# Mutating a minibinder against a Veillonella caviae DUF6275 protein

The target is a DUF6275 family protein from Veillonella caviae.

Target sequence: MTNQAGLIAQVESIAKNVYISELGYAVTDVTPDNLYLVWFSKTLQNWKALVSGKNVGEYLEITHNGDKGETYIDVYLKRMNVVIKDGEDYASLEG

Starting binder sequence: SLSEEERREIRRRLERLIRRLRREVAALKRVSPDGDVELKIRNTKGHLNLAVFYDGKDDEETRRILQRIEDLLEEIGRLMIELNQ

Structure prediction before any mutation:
Amino acid sequence: MTNQAGLIAQVESIAKNVYISELGYAVTDVTPDNLYLVWFSKTLQNWKALVSGKNVGEYLEITHNGDKGETYIDVYLKRMNVVIKDGEDYASLEG
Amino acid sequence: SLSEEERREIRRRLERLIRRLRREVAALKRVSPDGDVELKIRNTKGHLNLAVFYDGKDDEETRRILQRIEDLLEEIGRLMIELNQ
């Protein structure tokens, strides 16, 4: 268990890099005050984490497979309430 | 946006799920008495954080409990994200 803090720091670093490099957020949107670790779970050589933030529209599920030495990032849109009125079609929703 | 009643219902569900999580962690400790099992629950900057750590035997019994723990964490996480939006 001596590397628990190191793993959580790695999770935070991965999350920041994904938000900035893949999702286009500014560094100021992904500060420690704006991002938070929702949960973390480590089982043997494997770990998983859920990260969210108050200034981002996505949450991240980060999975590490210790047997393969691989890390996967799933990007999810936060829940939204979409209303489609009678007489509208999907083209108007797209833009 | 969530009404205050909807927020209260989500908080009640979270409390039930966290109680179930504690029970599953306790079960994991019982079936893996020589293993390292930790559940950390923190409220940091107004956000609830959960951490589960397990380093012990890897057999069918522990895997079943660990799967239930993962399922609980997933549901808890979705509710926490919904509540904090």

Every structure and every effect described here comes from computation, not measurement.

## The paired strands and the neighboring helix

What happens when the binder takes A51→K in its second strand and E70→N in its second helix?

The mutant comes out far behind in the prediction. Binder A51 only grazes target F40, whereas K51 reaches target I8. Binder N70 loses the salt bridge that E70 makes with target K48, and binder I81 leaves target K78. A charge beside a nonpolar patch and a missing ion pair could both be costly, but their effects cannot be separated here.

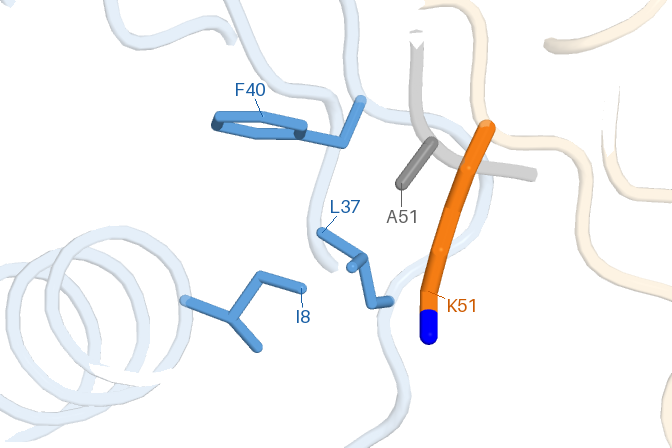
Binder A51→K near target I8, L37 and F40, with the old side chain in gray, the new one in orange and target residues in blue. Each close-up shows one of several predicted models, with close polar atoms joined by dashes; only those that persist from model to model count as bonds in the text.

How does the binder fare with E38→Q in the first strand and V52→W in the second?

It is a much poorer predicted binder. Binder Q38 lacks the hydrogen bond from E38 to target Q4. Binder W52 keeps the backbone hydrogen bonds to target F40 and K42 and adds contacts with S41 and T43, but the second helix loses contacts with target W39, K48 and K78. The bulky ring may gain its local contacts by displacing that helix.

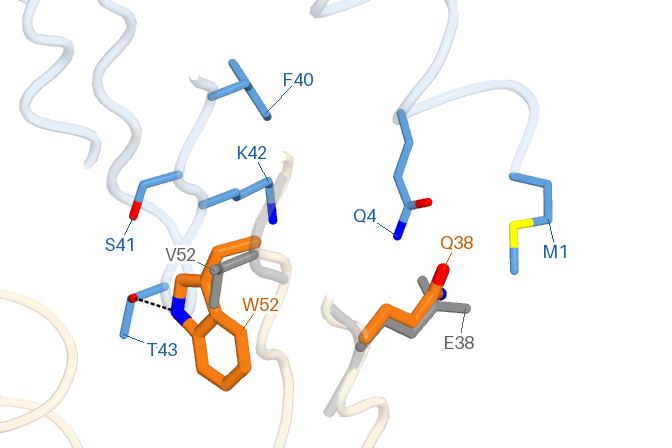
Binder V52→W and E38→Q, with target Q4, F40, S41, K42 and T43.

What is the effect of pairing D55→T in the second strand with L73→F in the second helix?

The predicted effect is strongly negative. In the parent sequence, D55 scarcely meets target L44, while L73 lies against target W39 and hydrogen-bonds to it through the backbone. The mutant cannot be placed reliably on the target, so crowding of W39 by the larger ring is only a guess.

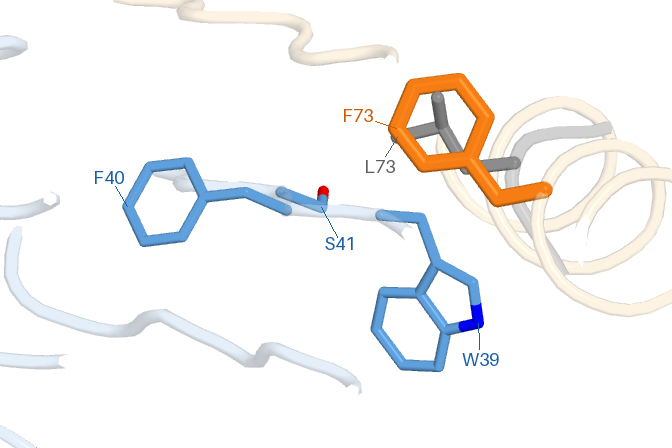
Binder L73→F beside target W39, F40 and S41.

What does A51→L do on its own?

This mutant comes out ahead in the prediction and becomes the parent sequence. Leucine rests against target F40, which alanine hardly reaches, and binder V52 gains contact with target S41. A larger nonpolar side chain probably covers this hydrophobic part of the target more fully.

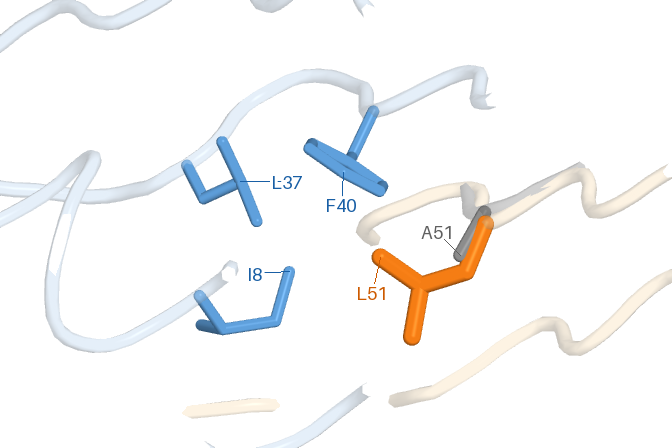
Binder A51→L with target I8, L37 and F40.

With L51 in place, what follows from V52→Q next door?

The mutation is predicted to be severely damaging. Binder V52 pairs its backbone with target F40 and K42 and sits against S41, while the mutant has no dependable docked arrangement. Valine favors strands, which may matter in this sequence context, but there are no new contacts to explain the result.

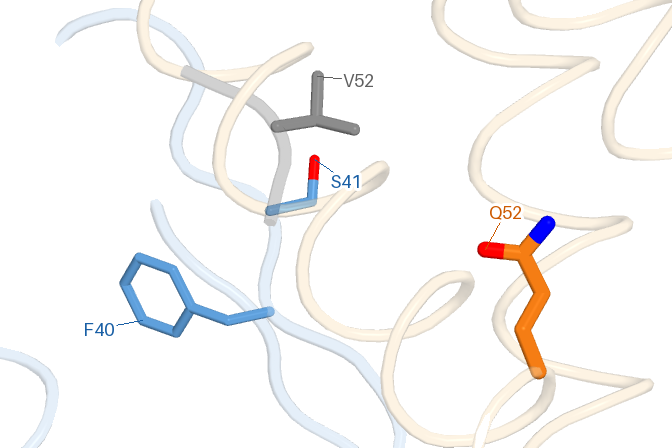
Binder V52→Q, laid onto the parent's pose, near target F40 and S41.

## In and around the charged contacts

Does E6→Q, in the binder's first helix, make a difference?

The prediction is essentially unchanged, and the parent sequence stays. Neither side chain makes a lasting contact with the target, so this charge appears to matter little.

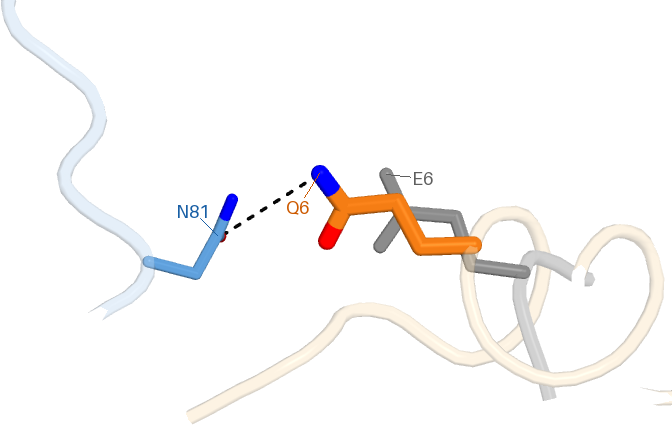
Binder E6→Q, with target N81 drawn.

Where do E38→L in the first strand and E82→V in the second helix leave the design?

They leave it behind the parent sequence in the prediction. Binder E38 gives up its hydrogen bond to target Q4, and E82 trades a salt bridge with target R79 for valine packing against target N81. Binder N49 and L51 gain contacts with target V38 and I8, respectively. The extra packing apparently fails to repay the lost polar interactions, though either mutation could be responsible.

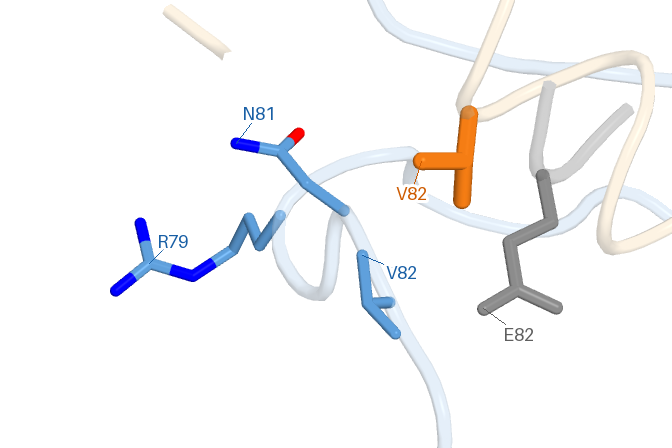
Binder E82→V beside the target's R79, N81 and V82.

What comes of E70→I alone?

The predicted effect is negative. The salt bridge to target K48 disappears and isoleucine merely brushes target S41, although binder Y54 gains contact with target L44. Together with the earlier mutant carrying N70, this suggests that the position benefits from an acidic partner for the lysine.

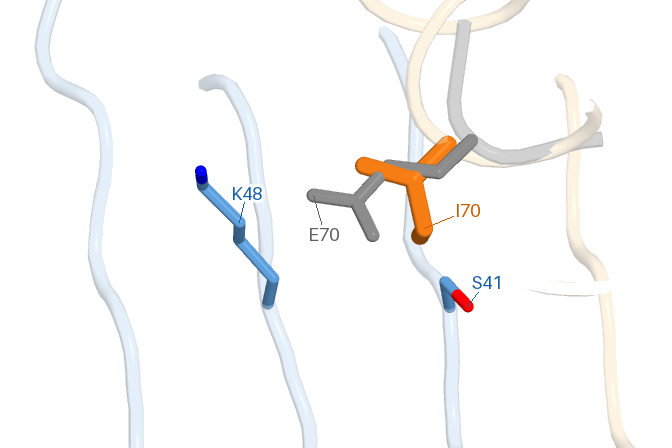
Binder E70→I with target S41 and K48.

## Around target W39 and F40

How does the second strand respond to L51→A together with F53→L?

The mutant is a far poorer predicted binder, with no trustworthy placement on the target. In the parent sequence both residues touch target F40, and F53 also lies against target Q4 and K42. Because A51 simply restores the starting residue, which allows a defined complex, the loss of placement points to F53→L. Leucine may be unable to replace the broad aromatic face.

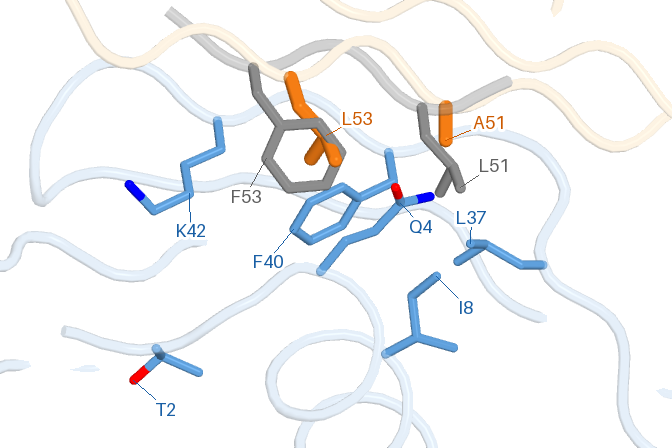
Binder F53→L and L51→A among target Q4, I8, L37, F40 and K42.

What if the loop mutation D58→Y accompanies E74→D in the second helix?

The pair falls far behind in the prediction. Binder Y58 retains contact with target L44 and adds T43. The shorter D74, however, loses both the packing against target W39 and the salt bridge to K48, while remaining near the negative target E61. It plausibly keeps the repulsion without the rewards, although neither mutation is tested alone.

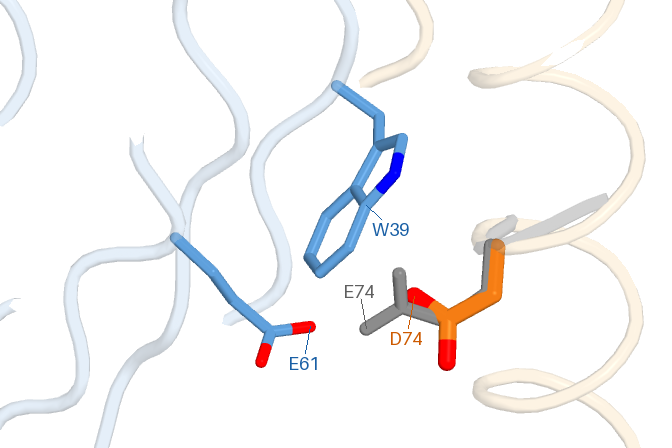
Binder E74→D near target W39 and E61, with the old binder laid onto the new pose.

What does removing a second-strand side chain with L48→G do?

It is predicted to be tolerated, with no clear gain, so L48 stays. Both leucine and glycine make only glancing contact with target L37 and V38, suggesting that this side chain adds little to the interface. A few contacts appear elsewhere, including binder L51 with target I8, without shifting the outcome.

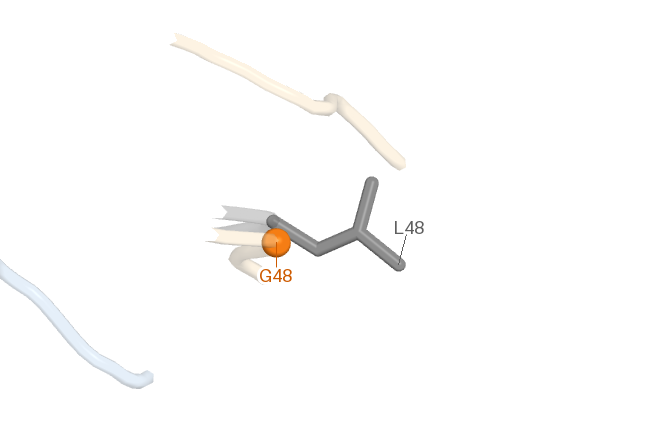
Binder L48→G, with no target residue close enough to be drawn.

Two residues along, how does L50→Q turn out?

The predicted effect is large and negative. Binder L50 makes backbone hydrogen bonds with target V38 and F40, and the mutant has no well-defined position on the target. Glutamine could form the same backbone bonds in principle, so the nonpolar side chain may be needed to hold the strand in place.

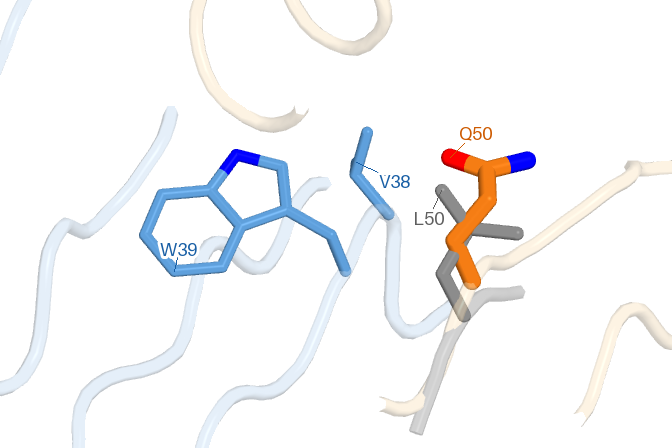
Binder L50→Q next to target V38 and W39.

How does L51→M compare with the parent sequence?

The two come out about level in the prediction, and leucine is kept. Methionine only skims target L37 and F40, where leucine presses against F40. Since this costs nothing evident, the position may call for nonpolar bulk more than for one particular contact.

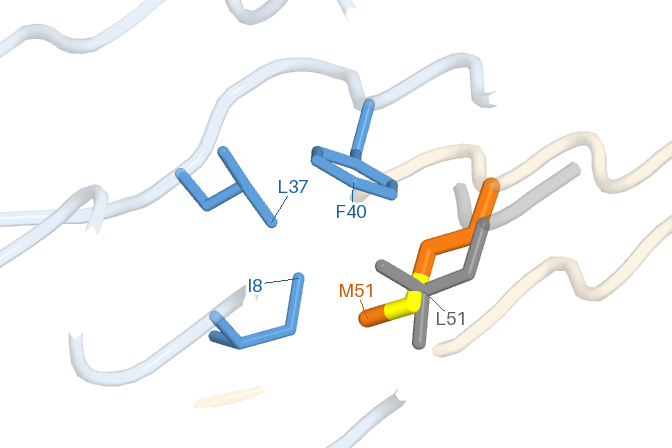
Binder L51→M with target I8, L37 and F40.

What results from F53→R in the second strand plus G77→R in the second helix?

The combination is predicted to be very damaging, and no reliable complex emerges. It removes the binder ring that lies across target Q4, F40 and K42. It also puts a long, charged side chain where binder G77 lightly touches the nonpolar target residues V38, W39 and L50. Either change could plausibly disrupt the interface.

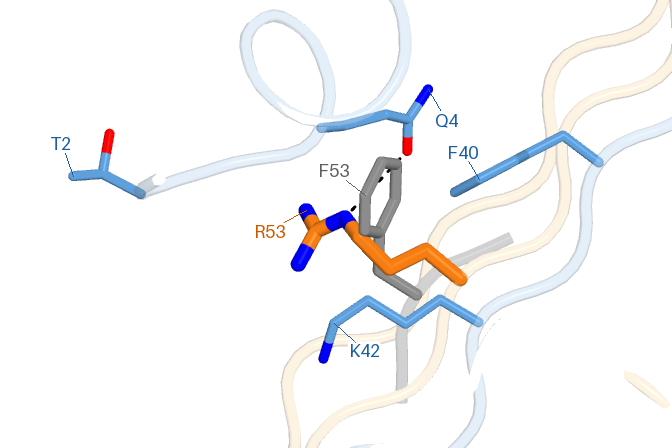
Binder F53→R amid target T2, Q4, F40 and K42.

## The strand pairing and its surroundings

What happens when N49→V and V52→Q enter the second strand together?

The mutant is a better predicted binder, and both mutations pass into the parent sequence. Binder V49 settles against target L37, which N49 hardly contacts. Binder Q52 preserves the backbone bonds to target F40 and K42 and hydrogen-bonds to S41, while binder L51 shifts from target F40 to I8.

V52→Q alone is severely damaging in the prediction, so N49→V makes the difference when glutamine is present. Valine may steady the strand enough for glutamine to use its polar group. Whether Q52 adds anything beyond V49 is unknown, because N49→V is never tried alone.

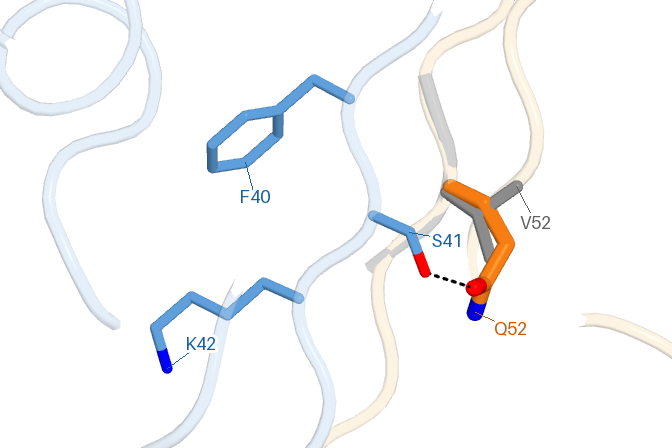
Binder V52→Q with target F40, S41 and K42.

In this new parent sequence, what does E6→Q do?

The predicted effect is again neutral, and E6 is retained. As before, neither residue at this first-helix position holds a stable contact with the target.

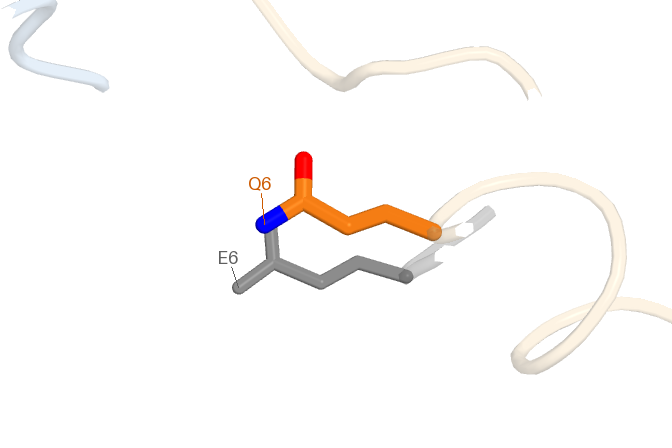
Binder E6→Q, with no target residue near enough to show.

## The whole interface

The best design carries N49→V, A51→L and V52→Q. It comes out far ahead of the starting binder in the prediction, and its interface is modelled with confidence.

Final binder sequence: SLSEEERREIRRRLERLIRRLRREVAALKRVSPDGDVELKIRNTKGHLVLLQFYDGKDDEETRRILQRIEDLLEEIGRLMIELNQ

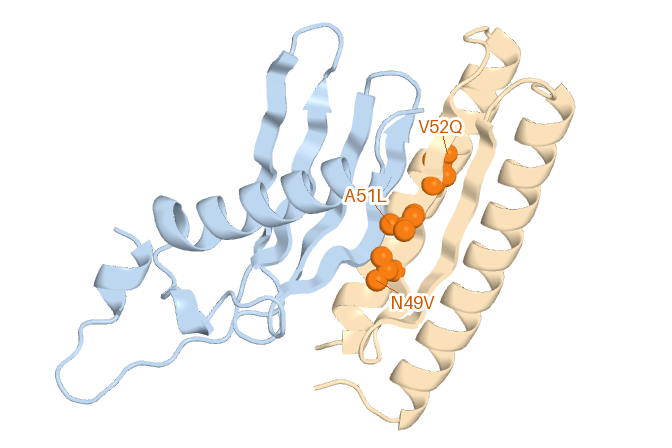
The final complex, with the target in pale blue, the binder in pale orange and the side chains that differ from the start as orange spheres.

The predictions favor a binder strand whose positions 50, 52 and 54 pair by their backbones with target V38, F40, K42 and L44. Its preferred side chains are mostly nonpolar: valine at 49 against target L37, leucine at 50, leucine or methionine at 51 near target I8 and F40, and phenylalanine at 53. Glutamine at 52 can reach target S41, but is favored only alongside V49 among the sequences tried.

On the second helix, the predictions favor L73 against target W39 and glutamates at 70 and 74 to reach target K48. They also support keeping a small G77 and the polar contacts of binder E38 and E82. Apart from E70, these preferences rest on paired mutations and are less certain. Binder positions 6 and 48 tolerate the changes tried.

The predictions argue against glutamine at 50 and against trading salt bridges for nonpolar side chains. More tentatively, they disfavor positive charges at 51, 53 or 77, large rings at 52 or 73, and a shorter acid at 74.